Interviewer: What is the target?

Designer: A putative pterin-4-alpha-carbinolamine dehydratase from Comamonadaceae, possibly just one domain. The site is a helix, the loop before it, and a nearby strand and loop.

Interviewer: The target sequence is MNPIHQNRHALSATEIVTQLSKLNGEQAMGWLLIDGALEKSFNFKNFHETIGFVNAVAYICNTENHHPDLAVSYSKCTLRFCTHDFKSLSISDFFCASKVDALLS

The starting antibody Fv is VH: QVQLVQSGAEVKKPGASVKVSCKVSGYDDDNYWFHWVRQAPGKGLEWMGGFSPSDDVKIYAQKFQGRVTMTEDTSTDTAYMELSSLRSEDTAVYYCATDPLYPTYEDVEHPWGQGTLVTVSS VL: QSVVTQPPSVSAAPGQKVTISCSGSSSNKDFYFVSWYQQLPGTAPKLLIYDEDDRPSGIPDRFSGSKSGTSATLGITGLQTGDEADYYCGTWDLRLLDLVFGGGTKLTVL

The two are predicted to dock like this:
Amino acid sequence: MNPIHQNRHALSATEIVTQLSKLNGEQAMGWLLIDGALEKSFNFKNFHETIGFVNAVAYICNTENHHPDLAVSYSKCTLRFCTHDFKSLSISDFFCASKVDALLS
Amino acid sequence: QVQLVQSGAEVKKPGASVKVSCKVSGYDDDNYWFHWVRQAPGKGLEWMGGFSPSDDVKIYAQKFQGRVTMTEDTSTDTAYMELSSLRSEDTAVYYCATDPLYPTYEDVEHPWGQGTLVTVSS
Amino acid sequence: QSVVTQPPSVSAAPGQKVTISCSGSSSNKDFYFVSWYQQLPGTAPKLLIYDEDDRPSGIPDRFSGSKSGTSATLGITGLQTGDEADYYCGTWDLRLLDLVFGGGTKLTVL
Repeated sequence: MNPIHQNRHALSATEIVTQLSKLNGEQAMGWLLIDGALEKSFNFKNFHETIGFVNAVAYICNTENHHPDLAVSYSKCTLRFCTHDFKSLSISDFFCASKVDALLS
Repeated sequence: QVQLVQSGAEVKKPGASVKVSCKVSGYDDDNYWFHWVRQAPGKGLEWMGGFSPSDDVKIYAQKFQGRVTMTEDTSTDTAYMELSSLRSEDTAVYYCATDPLYPTYEDVEHPWGQGTLVTVSS
Repeated sequence: QSVVTQPPSVSAAPGQKVTISCSGSSSNKDFYFVSWYQQLPGTAPKLLIYDEDDRPSGIPDRFSGSKSGTSATLGITGLQTGDEADYYCGTWDLRLLDLVFGGGTKLTVL
């Protein structure tokens, strides 16, 4: 599925449960649904690593034309994906989250 | 019209296992999410787990992890739930239910099976 | 472990309106995708409302749902004696991937 070319829909509860299970798999510290957004925090040793991660995320999200809210500090980046048109989640939120996870494997 | 038909009542001893079947008919693909829900006599509903055959996703409720196994046979359109290490408090009616998955099911009913009574007694 | 609370019983006269509440704990921010089920005596449950306020095909519009914060409400107008049943809410705990039912509410139509 290519989210750039898809007609996005607000996901149902069962779709979200399905996608969250696939996204997190066996992760100990996976993505969470908090206040209607798909959220994960990432920790680093220093600001160089933190900003490097932020830049990599920006590249992915620009390529997919789908962008998270970011909260960035010296050694931490918190990402929140949601689809503002729906004030909910779409498949694009999960697709981008999976691409972000792939940055660290 | 989609129908879910469950296997018949069972009587089991503590420590045994039970396997309940749920045959789906009137449905020509696997874009459903299956649920297993139980209800002890005079008590409320309790979710045991569910799965999506098309996405190959299975989720077991925390309370039942380690004791419940959900499987399917796509050649017969039959889902199975197996509960092991039975105790007297596992006496309940066990239901299967389906929800649509993805947009192709917007107008489909959300059917439940008729229920299967499992009695655990010494 | 998430806890979802319903009143054990409610009653109202035929033709009246009744509401049934469903509450998560004040610390539970994962009170999402509330569904409502009707269980008539001796039958399997039946879905009435999903995603807080949506009705499946075949459910009359005198059944309605709403949610505010950690509380959800099922409304039933034009009560009929055939509405006497147990009513359950369900919600997902998305941290545990666990569907949690409320304890159920017995509706009596007097």

Designer: Numbering is sequential along each chain. Antibody residues are marked heavy or light; all others are the target's. Every structure and binding effect here is a computer prediction, not a measurement.

Interviewer: What about heavy Asp99Gly with light Phe33Leu?

Designer: Heavy Asp99 rests on Thr14, light Phe33 on Ala13 and Ile16. The variant is inferior by the score to its parent, the best design so far. Glycine holds nothing and leucine moves to Ser12, probably leaving a hydrophobic patch less covered.

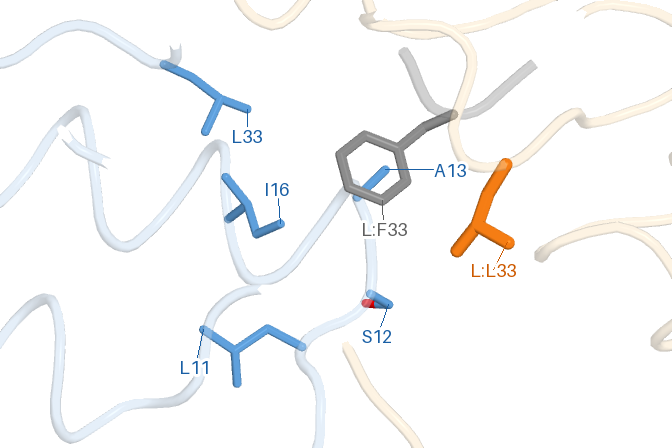
Light Phe33Leu near Ser12, Ala13 and Ile16, with the old side chain gray, the new orange and the target blue. The close-ups each come from a single predicted structure, whose polar contacts are dashed; the text goes by what most predictions agree on, which may be fewer bonds.

Interviewer: Heavy His35Ser, Asp99Leu and Pro103Tyr, with light Leu94Ile?

Designer: Heavy His35 has no stable contact, Asp99 meets Thr14 and Pro103 grazes Glu15; light Leu94 bridges Leu20 and Leu33. By the score, this is inferior. Heavy Leu99 keeps Thr14 and Tyr103 grazes Ala10, but light Ile94 loses Leu20, perhaps through its different branching.

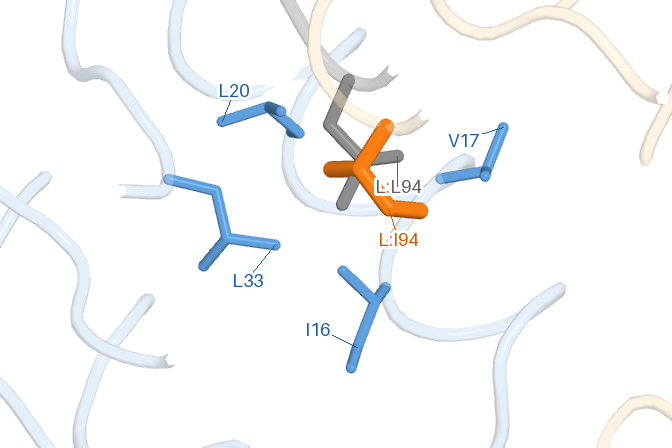
Light Leu94Ile near Leu20 and Leu33.

Interviewer: Heavy Leu101Asn with light Asp30Lys, Phe33His and Leu97Phe?

Designer: Heavy Leu101 lies against Thr14. Light Asp30 brushes Leu33, Phe33 covers Ala13 and Ile16, and Leu97 meets Leu20 and Ser21. The result is far inferior, with no reliable placement on the target. Making two hydrophobic contacts polar may be responsible.

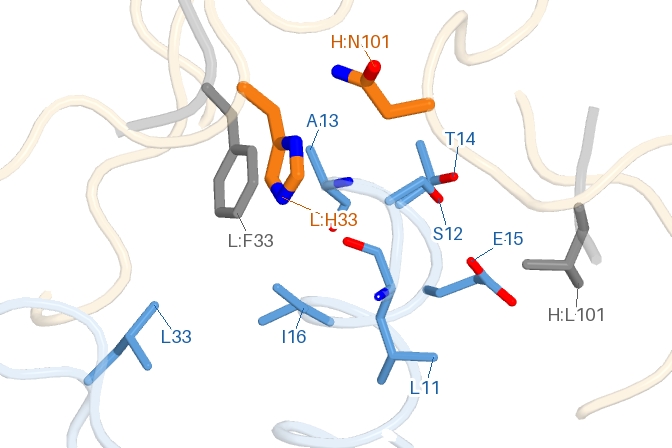
Light Phe33His and heavy Leu101Asn, overlaid on the parent's pose near Ala13, Thr14 and Ile16.

Interviewer: Heavy Ile59Leu, Leu101Phe and Tyr102Lys, with light Leu97Met?

Designer: The old residues touch, respectively, Ser21, Thr14, Glu15, and Leu20 plus Ser21. The score rates this inferior. Light Met97 adds Val17 and heavy Phe101 keeps Thr14, but heavy Leu59 and Lys102 only skim the helix. Lysine's charge apparently cannot replace the ring's packing.

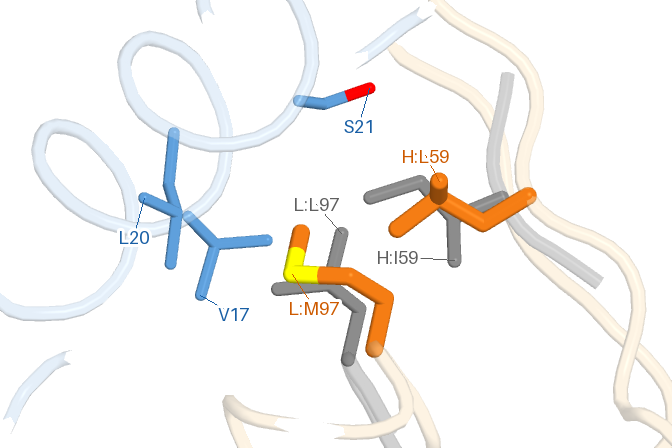
Light Leu97Met and heavy Ile59Leu near Val17, Leu20 and Ser21.

Interviewer: Heavy Asp99Asn and light Phe33Asn?

Designer: The aspartate touches Thr14, the phenylalanine Ala13 and Ile16. The pair is inferior by the score. Heavy Asn99 hydrogen-bonds to Thr14, but light Asn33 loses Ile16, which probably suits a larger nonpolar partner.

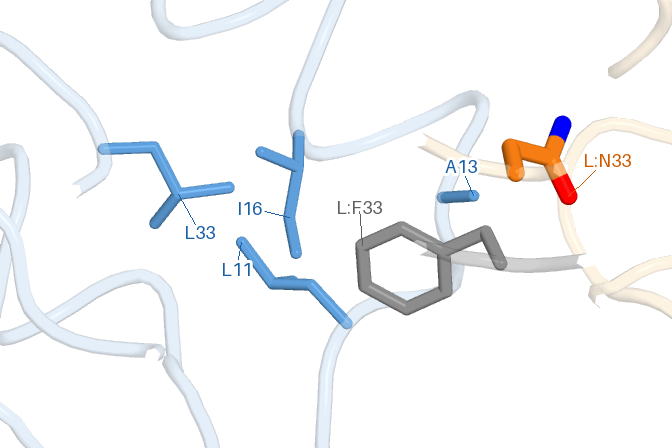
Light Phe33Asn near Ala13 and Ile16.

Interviewer: Heavy Asp99Thr and Pro103Lys?

Designer: The aspartate sits against Thr14, and the proline hardly reaches Glu15. This variant is superior by the score and becomes the parent. Threonine only grazes Thr14, but lysine lies along Ala10, Leu11 and Ser12, and heavy Trp33 gains a hydrogen bond to Thr18. Lysine's reach may help, as may removing a charge beside Thr14.

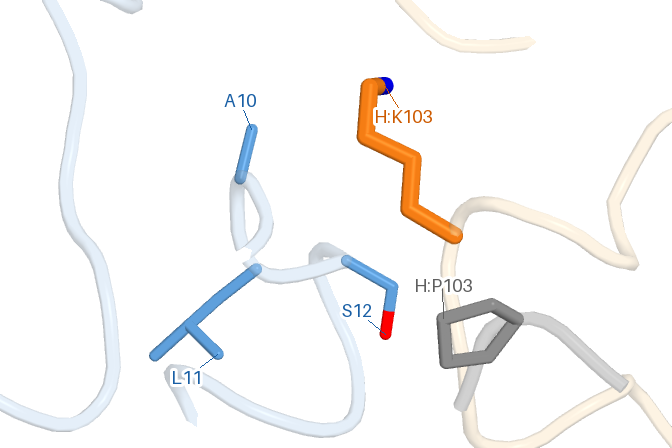
Heavy Pro103Lys near Ala10, Leu11 and Ser12, with the old binder overlaid on the new pose.

Interviewer: Heavy Thr99Ile and Leu101Asn, with light Asp30Asn and Leu94Lys?

Designer: Heavy Thr99 grazes Thr14, while Leu101 touches Glu15 and makes backbone hydrogen bonds to Ser12 and Thr14. Light Asp30 is free; Leu94 spans Leu20 and Leu33. By the score it is far inferior, and no dependable pose emerges. A charge against two leucines is plausibly costly, and heavy Leu101Asn again accompanies a lost pose.

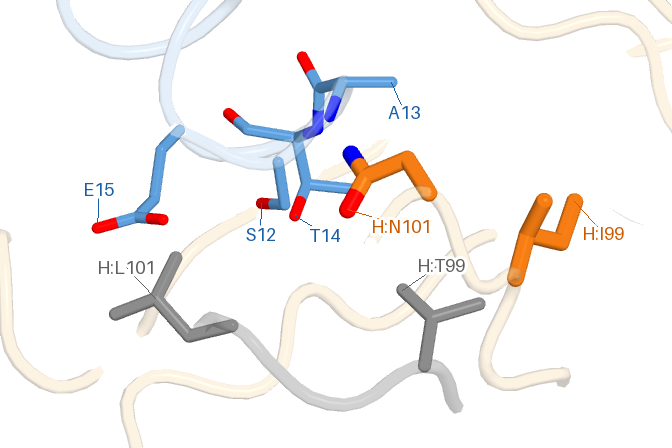
Heavy Leu101Asn and Thr99Ile, overlaid on the parent's pose near Ser12, Thr14 and Glu15.

Interviewer: Light Phe33Met and Leu94Ile?

Designer: The phenylalanine covers Ala13 and Ile16, the leucine Leu20 and Leu33. These swaps prove inferior. Methionine keeps both partners, but isoleucine drops Leu33. The antibody shifts, putting heavy Asp55 near Glu15, where like charges probably repel.

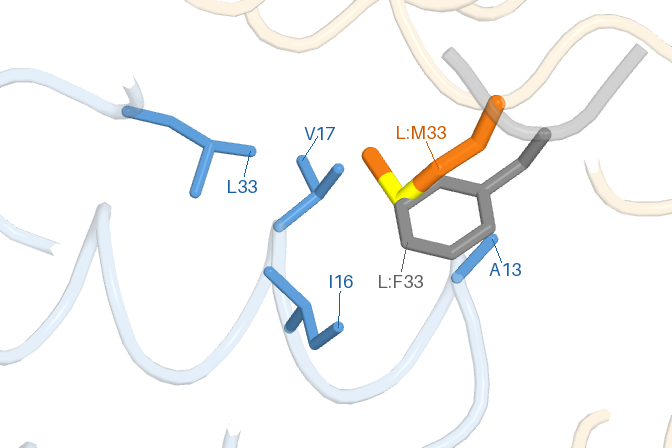
Light Phe33Met near Ala13 and Ile16.

Interviewer: Heavy Tyr102Asp with light Tyr32Met, Phe33Trp and Leu97Gln?

Designer: Heavy Tyr102 leans on Glu15. Light Tyr32 touches Leu33, Phe33 meets Ala13 and Ile16, and Leu97 covers Val17, Leu20 and Ser21. The score finds this far inferior. Tryptophan adds Leu33, but methionine loses it, and glutamine trades hydrophobic packing for a hydrogen bond to Ser21. Aspartate moves to His9, perhaps repelled by Glu15.

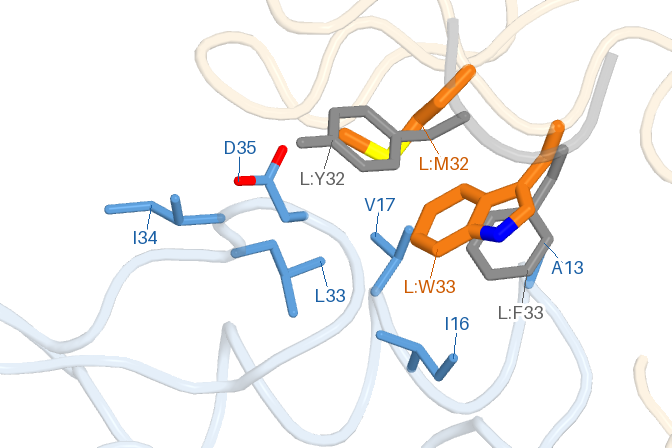
Light Phe33Trp and Tyr32Met near Ala13, Ile16 and Leu33.

Interviewer: Heavy Thr104Glu with light Lys29Ser, Tyr32Leu and Leu94Phe?

Designer: The first two have no lasting contact. Light Tyr32 touches Leu33, and Leu94 both Leu20 and Leu33. The combination is superior by the score, so all four carry forward. Light Phe94 spans Ile16, Val17, Leu20 and Leu33. Light Leu32 only skims the target, while light Asp30 now hydrogen-bonds to the Asp35 and Gly36 backbone. Fuller hydrophobic coverage is a likely contributor, though no swap is isolated.

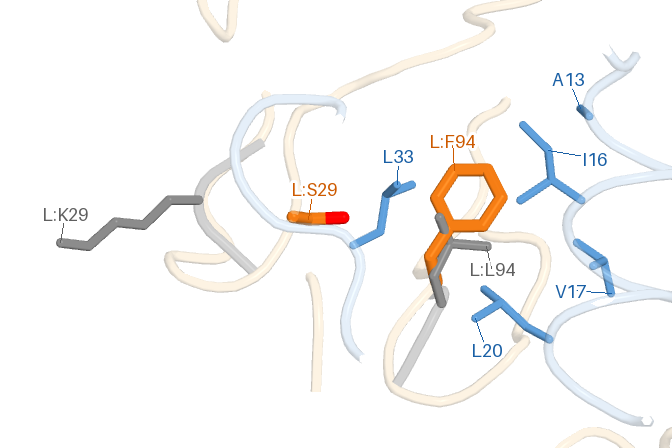
Light Leu94Phe and Lys29Ser, with Ile16, Val17, Leu20 and Leu33.

Interviewer: Heavy Asp55Ser and Glu106Asp?

Designer: Heavy Asp55 touches Thr18 and forms a salt bridge with Lys22; heavy Glu106 brushes Ser12. This scores as inferior. The new aspartate still brushes Ser12, but serine cannot keep the salt bridge, the likely cost.

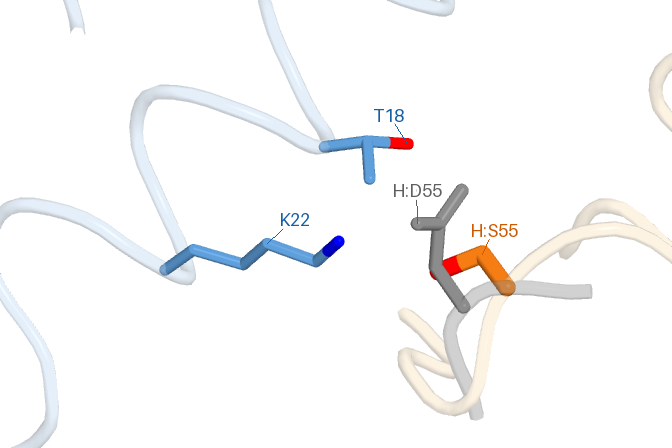
Heavy Asp55Ser near Thr18 and Lys22.

Interviewer: Heavy Asp29Phe and Asp55Glu?

Designer: The first has no regular partner; the second meets Thr18 and pairs with Lys22. The score is about level, and the parent stays. Phenylalanine finds no contact, while glutamate preserves both, suggesting that charge matters more than length here.

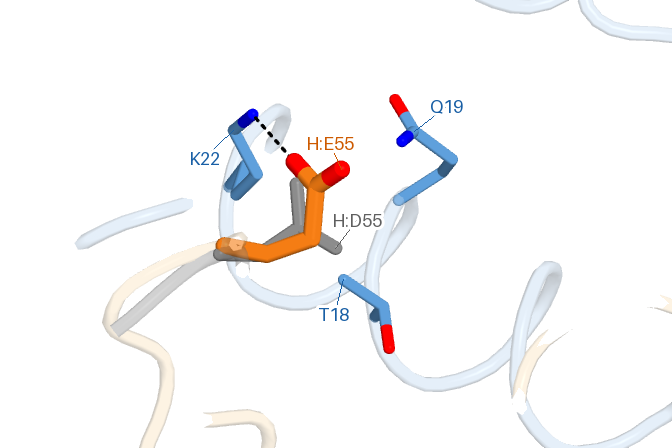
Heavy Asp55Glu near Thr18 and Lys22.

Interviewer: Light Asp30Gly and Leu97Ser?

Designer: The aspartate touches Ile34 and bonds to the Asp35 and Gly36 backbone, though close to Asp35's like charge. The leucine covers Val17, Leu20 and Ser21. By the score, the variant is inferior. Glycine loses those contacts and serine gives up Leu20; either could matter.

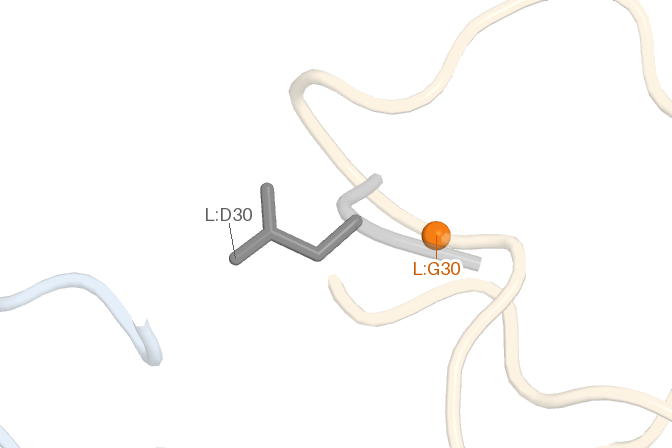
Light Asp30Gly, with the old binder overlaid on the new pose and no target residue near enough to draw.

Interviewer: And light Asp30Gly with heavy Pro100Ala?

Designer: The aspartate holds that same loop, and the proline makes a backbone hydrogen bond to Thr14. The score barely changes, so the parent remains. Glycine again lets go, alanine grazes Ser12 and Thr14, and heavy Thr99 now bonds to Thr14. Light Asp30 seems dispensable, perhaps because repulsion offsets its bonds, which points to light Leu97Ser as the previous cost.

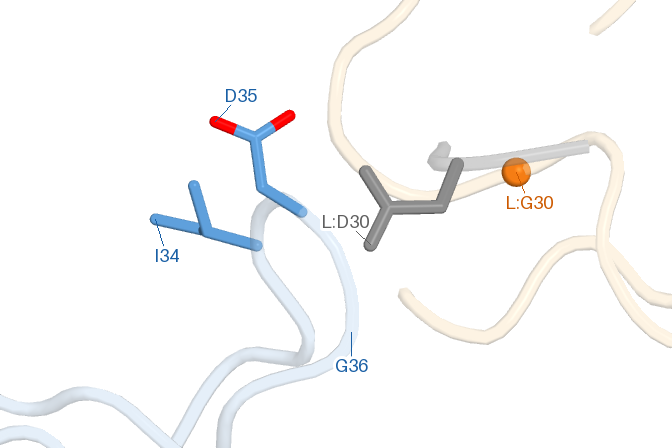
Light Asp30Gly near Ile34, Asp35 and Gly36.

Interviewer: Light Phe94Tyr and Leu97Trp?

Designer: Between them, the old residues cover Ile16, Val17, Leu20, Ser21 and Leu33. The score places this as inferior. Tyrosine loses Ile16 and Leu33, tryptophan holds only Ser21, and the pose moves. The extra hydroxyl and bulk may not fit.

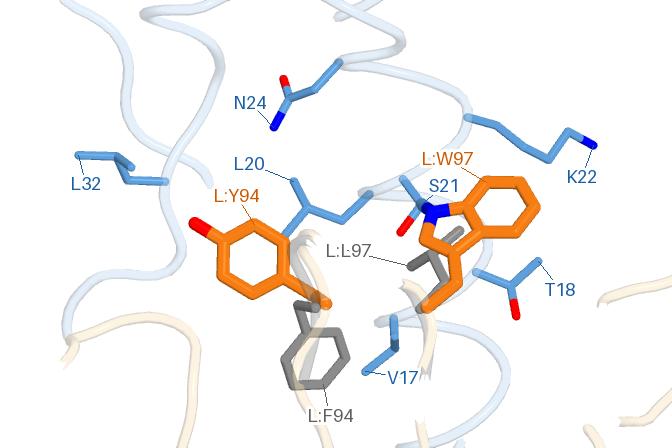
Light Phe94Tyr and Leu97Trp near Val17, Leu20 and Ser21, with the old binder overlaid on the new pose.

Interviewer: Heavy Tyr102Phe with light Asn28Thr, Phe33Leu and Leu97Tyr?

Designer: Heavy Tyr102 rests on Glu15. Light Asn28 brushes Leu33, Phe33 covers Ala13 and Ile16, and Leu97 meets Val17, Leu20 and Ser21. This one is inferior by the score. Light Tyr97 keeps its partners, but threonine touches nothing and heavy Phe102 moves to His9 and Leu11. Light Leu33 again misses Ile16, a plausible cost.

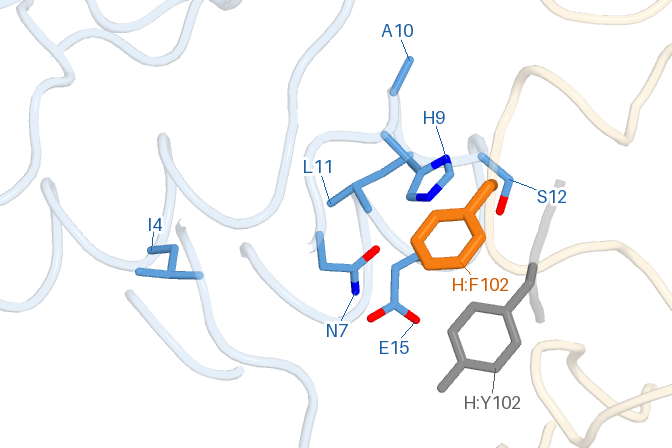
Heavy Tyr102Phe near His9, Leu11 and Glu15.

Interviewer: Heavy Asp55Arg with light Asp30Ala, Leu32Ile and Phe94Lys?

Designer: Heavy Asp55 pairs with Lys22. Light Asp30 holds the Asp35 loop, Leu32 skims Leu33 and Gly36, and Phe94 covers the hydrophobic patch. The outcome is far inferior by the score. The antibody shifts, arginine pairs with Glu15, and lysine keeps only Leu20; alanine and isoleucine touch little or nothing. Both new charges probably clash with the original site.

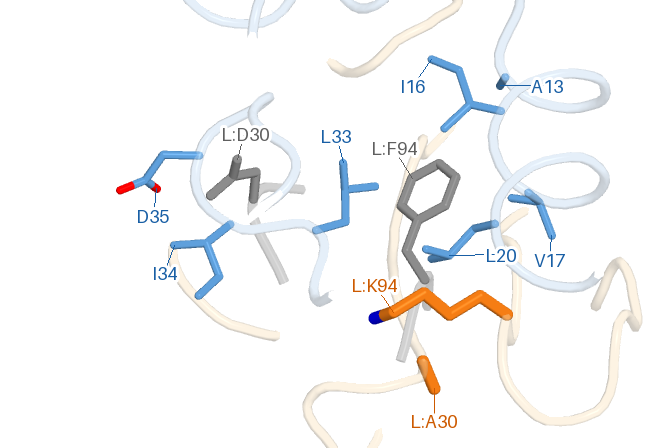
Light Phe94Lys and Asp30Ala, with Ile16, Leu20, Leu33 and Asp35.

Interviewer: Which design is best overall?

Designer: The one carrying heavy Asp99Thr, Pro103Lys and Thr104Glu with light Lys29Ser, Tyr32Leu and Leu94Phe. It is superior to the start by the score, with moderate confidence in its predicted interface.

Its sequence is VH: QVQLVQSGAEVKKPGASVKVSCKVSGYDDDNYWFHWVRQAPGKGLEWMGGFSPSDDVKIYAQKFQGRVTMTEDTSTDTAYMELSSLRSEDTAVYYCATTPLYKEYEDVEHPWGQGTLVTVSS VL: QSVVTQPPSVSAAPGQKVTISCSGSSSNSDFLFVSWYQQLPGTAPKLLIYDEDDRPSGIPDRFSGSKSGTSATLGITGLQTGDEADYYCGTWDFRLLDLVFGGGTKLTVL

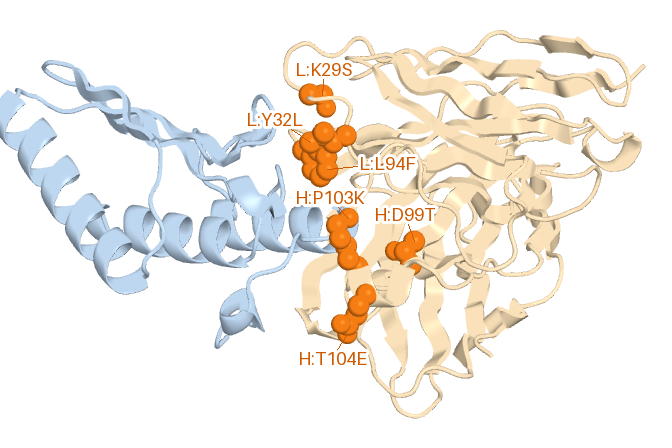
The final complex, target pale blue and binder pale orange, with changed side chains as orange spheres.

Interviewer: What does this target want from a binder?

Designer: The predictions favor hydrophobic cover over Ala13, Ile16, Val17, Leu20 and Leu33, from phenylalanines at light 33 and 94 and leucine at light 97. They favor an acid at heavy 55 facing Lys22, with heavy Trp33 and light Trp92 against the helix. Around Ser12, Thr14 and Glu15, they favor heavy Leu101, Tyr102 and Lys103. Light 30 appears more forgiving.

Since the swaps come in groups, individual roles remain inferences. The patterns to avoid are polar or charged side chains on the hydrophobic patch, asparagine at heavy 101, acids near Glu15, and losing or reversing the charge opposite Lys22.